User: The target is a putative bacterial transcriptional regulator of the XRE family: MALKSETFSERVRKVRSQLDLSQEELAHAIGVSFATVNRWENGKTLPSKLARVSFQNFCATMKRQGMLKDDQV
The starting nanobody is: EVQLVESGGGLVQPGGSLRLSCTTSTSIISFRSLGWYRQAPGKQRELVASINPVDITKYADSMKGRFTISRDNARNTVFLEMNNLTTEDTAVYYCNAYYKDLDGESYNYWGQGTQVTVSS

Co-folded model of the target and the binder:
């Protein structure tokens, strides 16, 4: 089930929802503006290379803490 | 199971300060929320402060920047610094940890409480 490739916007939304974070709180955690996270989740922009790495590192940290499922790498 | 042990309460004069500690029996890095609540005689338990996994803090409006929540993940400890205390801050202070497993089931853990008494 759910084996489809997921878009970046879907991934951001799922991660934020699993962590019970607002867009502002996620933005703070990864070092981008609220507006940037909002545009990502609404499919309006893609992240820069730096922002993508920051998001990926944040997710890896949350997985190590047991906050995110490993199957969403 | 998860145990929370509060300490640092006591008797203090108005204008004084106290630092409360809450030590957990497990790692605190996986909790969705760690926080402090208080209950004065005849009143409902109320939120004082909370901290989430990305270190965003929330405070009840009545704290007016007098209280600070923080945590030390290495020591599995959460703190409440209380400054400029008044008699209205007299209450039992409870540590709370909110855990949500990967299946979405929620668990709230509470300590036994520590008494804070502010009197002249």
């Amino acid at each position: 089930m759910a084996l489809k490739s997921e878009t970046f916007s879907e991934r951001v939304r799922k991660v934020r929802s699993q962590l019970d974070l607002s867009q502002e709180e996620l933005a703070h955690a990864i070092g981008v503006s609220f507006a940037t996270v909002n545009r990502w989740e609404n499919g309006k922009t893609l992240p820069s290379k730096l922002a993508r790495v920051s998001f990926q590192n944040f997710c890896a940290t949350m997985k190590r803490q047991g906050m995110l499922k490993d199957d969403q790498v | 199971e998860v145990q929370l042990v509060e300490s640092g309460g006591g008797l203090v004069q108005p204008g004084g300060s106290l630092r409360l500690s809450c030590t957990t029996s497990t790692s605190i890095i996986s909790f969705r929320s760690l926080g402090w609540y208080r209950q004065a005689p005849g009143k409902q338990r109320e939120l004082v402060a909370s901290i989430n996994p990305v270190d965003i803090t929330k405070y009840a409006d009545s704290m007016k920047g007098r209280f600070t929540i923080s945590r030390d993940n290495a020591r599995n400890t959460v703190f409440l610094e209380m400054n400029n205390l008044t008699t209205e801050d007299t209450a039992v202070y409870y540590c709370n940890a909110y855990y949500k497993d990967l299946d979405g089931e929620s668990y709230n853990y509470w300590g036994q409480g520590t008494q804070v008494t502010v009197s002249s």
How does it sit?

Reply: Structures and outcomes here are computed, not measured, so every binding effect is a prediction. Numbering is sequential along each chain.

In CDR1, Ile29 rests on target Gln65, while Arg32 forms a salt bridge with target Asp20, lies against Leu19 and Met67, and hydrogen-bonds to the Gln18 and Met67 backbones. In CDR2, Asn52 hydrogen-bonds to target Glu25, Pro53 touches Met67, Val54 meets Leu21, Ala29 and Phe58, and Ile56 leans on Glu25 and His28. In CDR3, Lys100 pairs with target Asp20, and Leu102 sits against Leu68 and Lys69. Each trial mutates the template, the best design so far.

User: What is the expected affinity change for S30P+S106R?

Reply: None to speak of, so the template stays. Proline, like serine, only grazes target Gln65 and Met67, and neither residue at binder position 106 makes lasting contact.

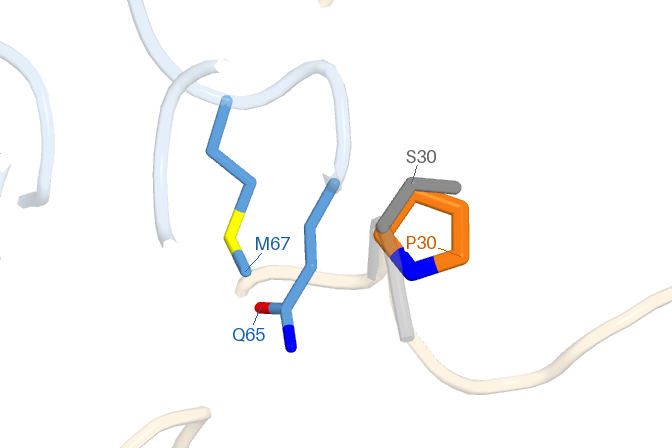
S30P near target Gln65 and Met67, with the old side chain gray, the new orange and target residues blue. Only one of the repeated predictions is pictured each time, with dashes for its possible hydrogen bonds; some don't hold up in repeat predictions, and the text doesn't count them.

User: Does N52W+L102K improve or worsen predicted binding?

Reply: It worsens it. Bulky tryptophan replaces the hydrogen-bond partner of target Glu25, and lysine brings positive charge toward target Lys69. Either could hurt, but the variant cannot be placed reliably.

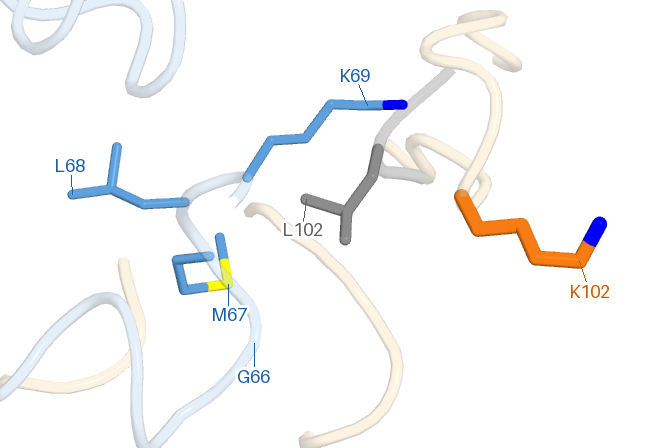
L102K with target Leu68 and Lys69.

User: How does I56Y+L102E fare against the template?

Reply: It is predicted to fare worse. Both mutations replace aliphatic side chains, one against target Glu25 and His28, the other against Leu68 and Lys69. Lost packing may be responsible, though the new contacts are uncertain.

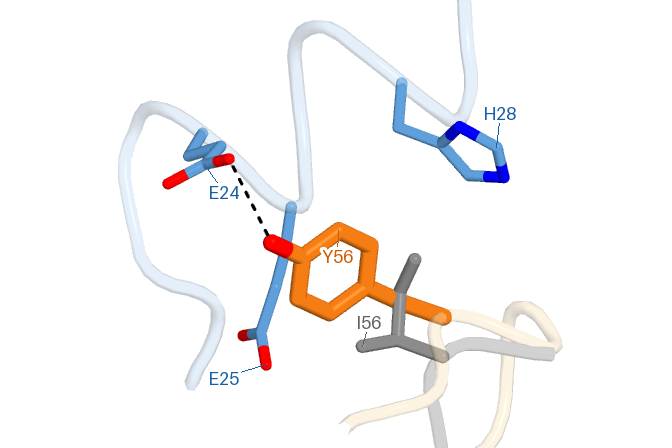
I56Y with target Glu24, Glu25 and His28.

User: What affinity change is expected for S30P+R32Q?

Reply: A decrease, with no dependable pose. Glutamine cannot keep arginine's salt bridge to target Asp20. Since S30P looks harmless in its earlier pairing, R32Q is the likelier cause.

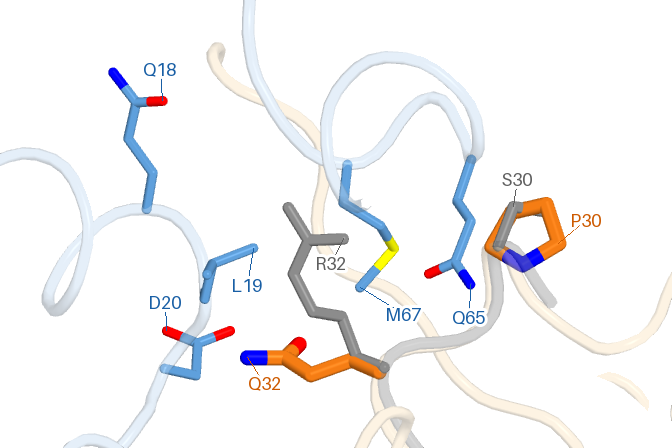
S30P+R32Q laid onto the template's pose, near target Asp20, Gln65 and Met67.

User: Can you tell me whether I56M+L102Y helps or harms binding?

Reply: It harms predicted binding. Flexible methionine replaces the branched side chain on target Glu25 and His28, and a large ring replaces the leucine on Leu68 and Lys69. Shape may matter, but the resulting arrangement is unclear.

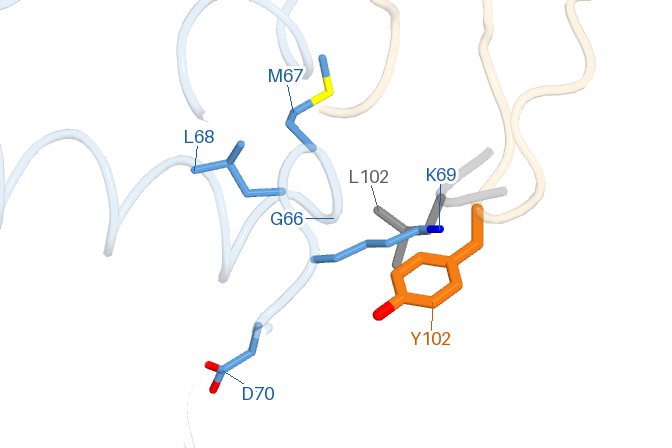
L102Y with target Leu68, Lys69 and Asp70.

User: How does F31E+R32G compare with the template?

Reply: It fares worse in the prediction and finds no convincing placement. Binder Phe31 only brushes target Met67, whereas glycine removes the whole side chain that engages Gln18, Leu19 and Asp20. The added negative charge or a looser loop could also contribute.

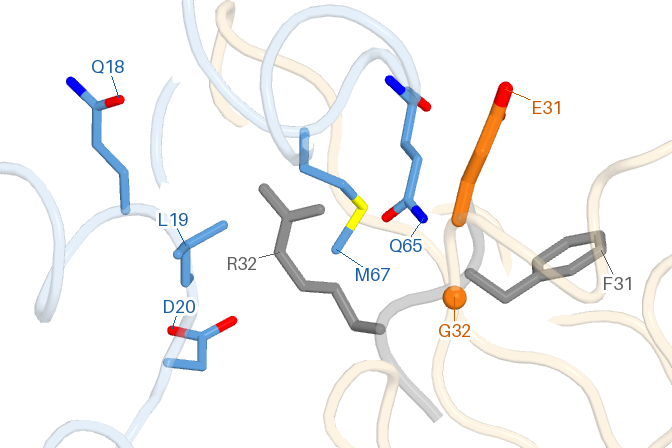
F31E+R32G overlaid on the template's pose, near target Gln18, Leu19, Asp20 and Met67.

User: What is the expected affinity change for N52D+L102H?

Reply: A decrease. Aspartate may repel target Glu25, where asparagine offers a hydrogen bond, and polar histidine may suit target Leu68 less than leucine does. The pose is too uncertain to confirm either.

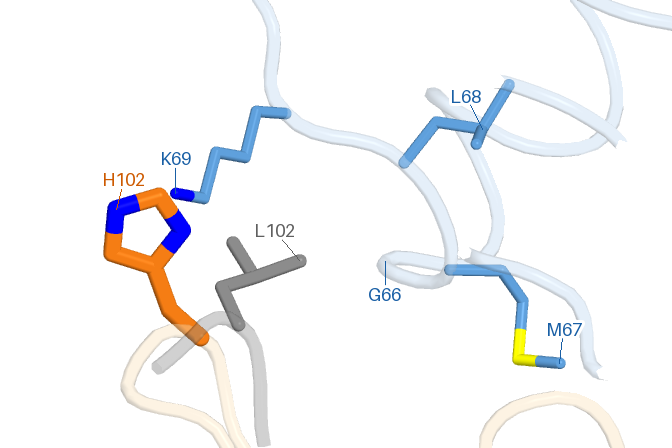
L102H laid onto the template's pose, beside target Leu68 and Lys69.

User: Does N52E+L102I improve or worsen modelled binding?

Reply: It worsens it. Again an acid replaces the partner of target Glu25, while isoleucine changes the branching beside Leu68. Repulsion is plausible, but the new contacts are unresolved and neither mutation is tested alone.

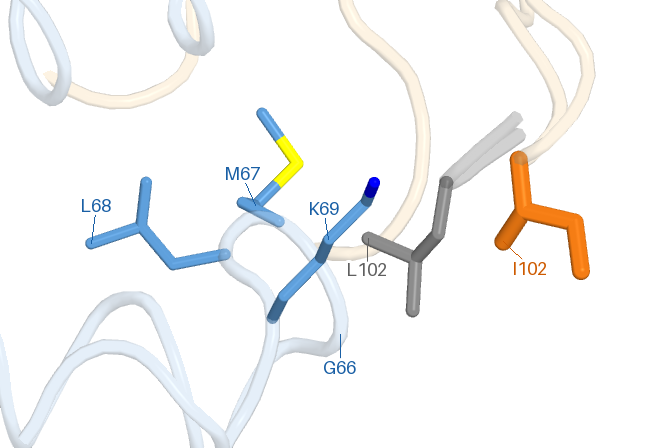
L102I overlaid on the template's pose, beside target Leu68 and Lys69.

User: How does R32T+I56Q fare?

Reply: Worse, by prediction, and without a trustworthy pose. Threonine lacks arginine's reach and charge toward target Asp20, and glutamine makes the side chain facing target Glu25 and His28 polar. Either loss could matter.

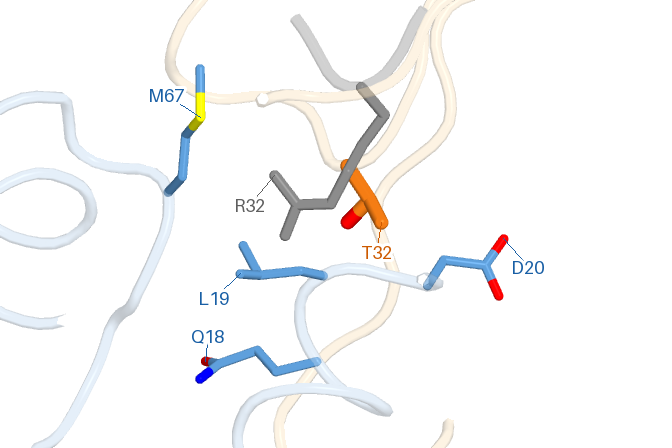
R32T with target Gln18, Leu19, Asp20 and Met67.

User: What affinity change is expected for P53F+T57A?

Reply: A large increase, and this becomes the template. Where proline touches only target Met67, phenylalanine also reaches Leu19, Leu21 and Met62. Binder Val54 gives up target Leu21, and binder Arg32 gains a hydrogen bond to the Leu19 backbone. Position 57 has no steady contact before or after, so the ring filling a hydrophobic patch is the likely explanation, though T57A may contribute indirectly.

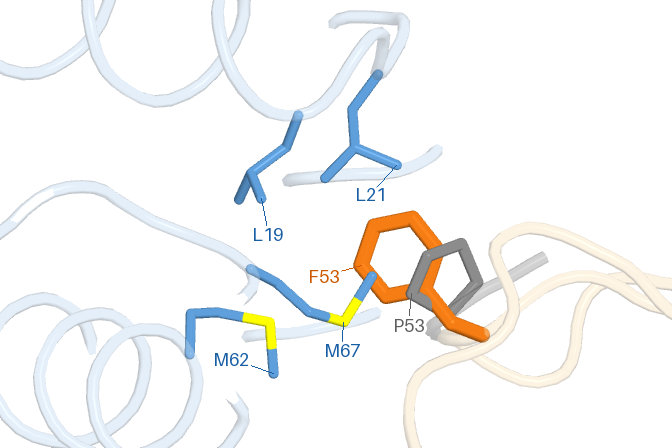
P53F with target Leu19, Leu21, Met62 and Met67.

User: Does N52T+F53M strengthen or weaken predicted binding?

Reply: It weakens it greatly, leaving the placement in doubt. Threonine may be too short to bond with target Glu25, and methionine, though hydrophobic, lacks the broad, rigid face that phenylalanine lays on the patch.

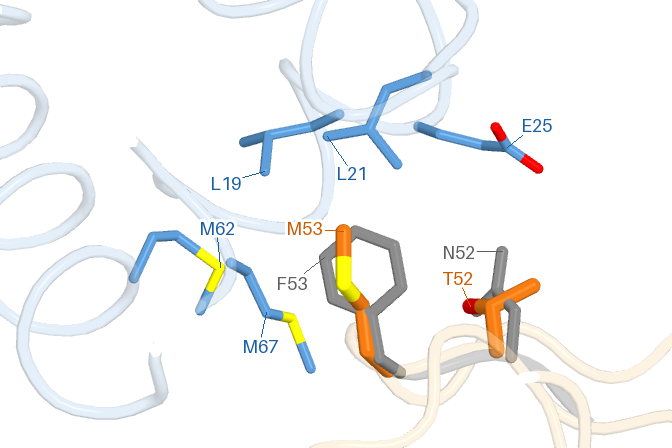
N52T+F53M with target Leu19, Leu21, Glu25, Met62 and Met67.

User: How does R32G+F53P fare against the template?

Reply: Far worse, as modelled. It removes both the ring on the hydrophobic patch and the arginine paired with target Asp20. No clear pose emerges to separate their effects.

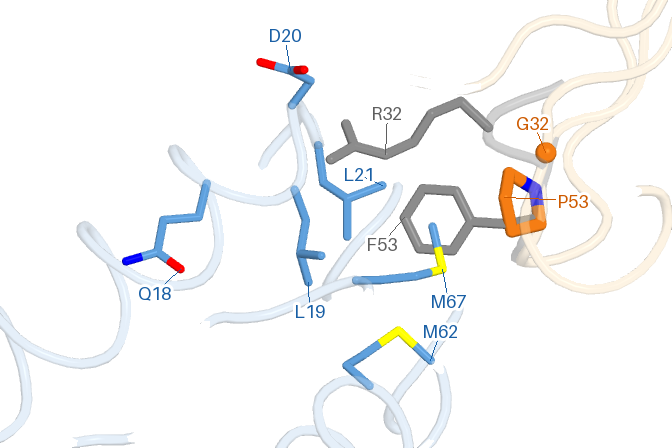
R32G+F53P laid onto the template's pose, near target Leu19, Asp20, Leu21 and Met62.

User: What is the expected affinity change for F53L+K58I?

Reply: A large decrease. Leucine keeps target Leu19, Leu21 and Met67 but misses Met62. Binder Val54 regains Leu21, and binder Arg32 loses its bond to the Leu19 backbone, which suggests an underfilled patch. K58I also removes a light touch on target Glu25 and a complementary charge, so it may share the blame.

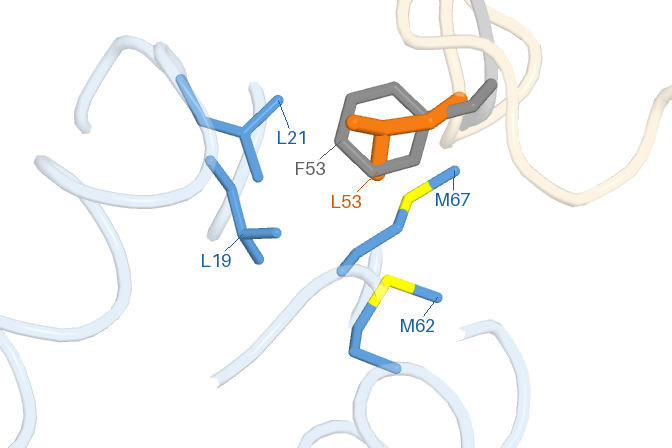
F53L with target Leu19, Leu21, Met62 and Met67.

User: Does S30P+R32I improve or worsen binding?

Reply: It improves predicted binding, and both mutations join the template. Proline gives up the hydrogen bond that Ser30 now makes to the target's Gln65 backbone. Isoleucine stays on target Leu19 but drops arginine's other contacts. Meanwhile, binder Tyr98 gains a hydrogen bond to target Asp20, and binder Lys100 bonds to the Ser17 and Gln18 backbones. With Phe53 present, a compact hydrophobic residue may let CDR3 take over the polar work, although neither mutation is isolated.

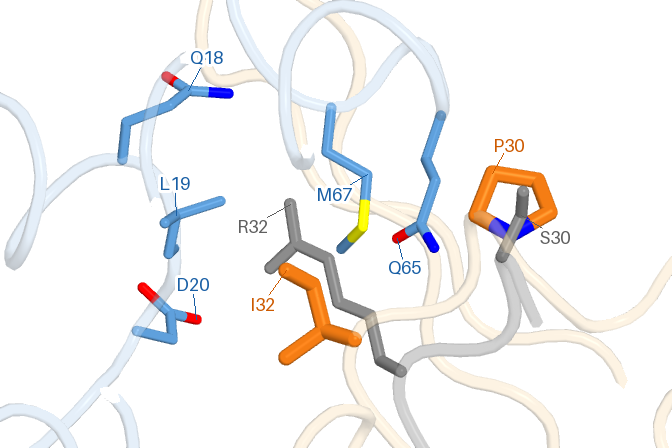
S30P+R32I with target Gln18, Leu19, Asp20 and Gln65.

User: How does F53A+L102I compare with the template?

Reply: It is predicted to fare far worse, with no settled pose. Alanine cannot span the patch covered by Phe53, which now includes target Phe58. Isoleucine may also fit target Met67, Leu68 and Lys69 less well than leucine.

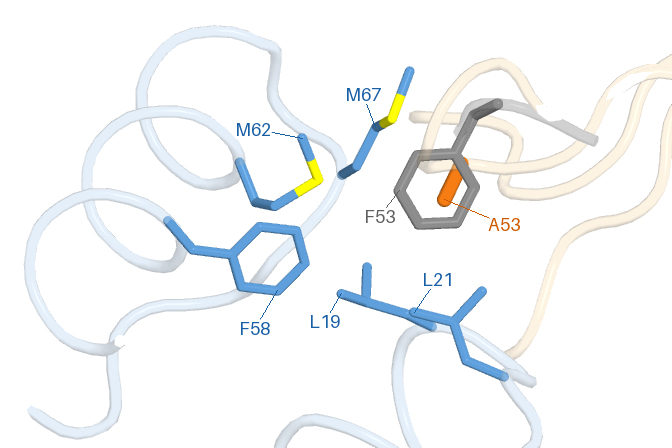
F53A with target Leu19, Leu21, Phe58, Met62 and Met67.

User: What affinity change is expected for F31L+F53Y?

Reply: A large decrease. Tyrosine keeps the ring but adds a hydroxyl, probably costly to bury in the hydrophobic patch. Binder Phe31 only skims target Met67, yet could support its own loop. The new geometry is too uncertain to decide.

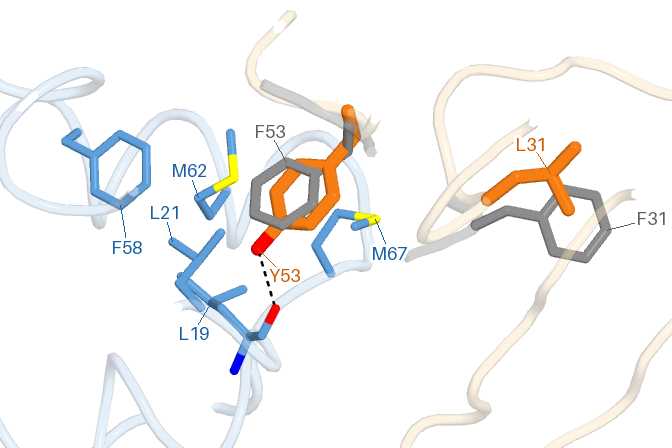
F31L+F53Y with target Leu19, Leu21, Phe58, Met62 and Met67.

User: Which design is best overall?

Reply: The one carrying S30P+R32I+P53F+T57A: EVQLVESGGGLVQPGGSLRLSCTTSTSIIPFISLGWYRQAPGKQRELVASINFVDIAKYADSMKGRFTISRDNARNTVFLEMNNLTTEDTAVYYCNAYYKDLDGESYNYWGQGTQVTVSS
It is predicted to bind far better than the start, with moderate confidence in its interface.

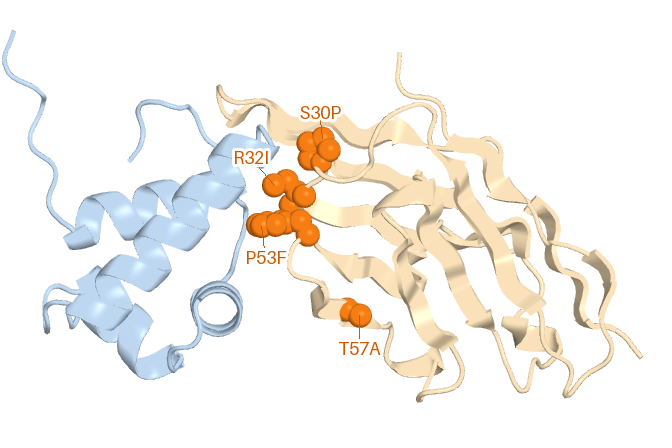
The final complex, with the target pale blue, the binder pale orange and side chains that differ from the start as orange spheres.

User: What does this target want from a binder?

Reply: The predictions favor phenylalanine at binder position 53, against target Leu19, Leu21, Phe58, Met62 and Met67. Aliphatic binder residues surround it: Ile29 on target Gln65, Ile32 on Leu19, Val54 on Ala29, Ile56 on His28 and Leu102 on Leu68. The target's charges take polar partners: Asn52 and Lys58 for its Glu25, Tyr98 and Lys100 for its Asp20, and Asp103 for its Lys69.

The predictions disfavor smaller, flexible or hydroxyl-bearing replacements for Phe53, glycine or neutral polar residues at binder position 32, acids facing target Glu25, and the tested replacements of binder Asn52, Ile56 and Leu102. Because all mutations come in pairs, each single-position preference remains an inference.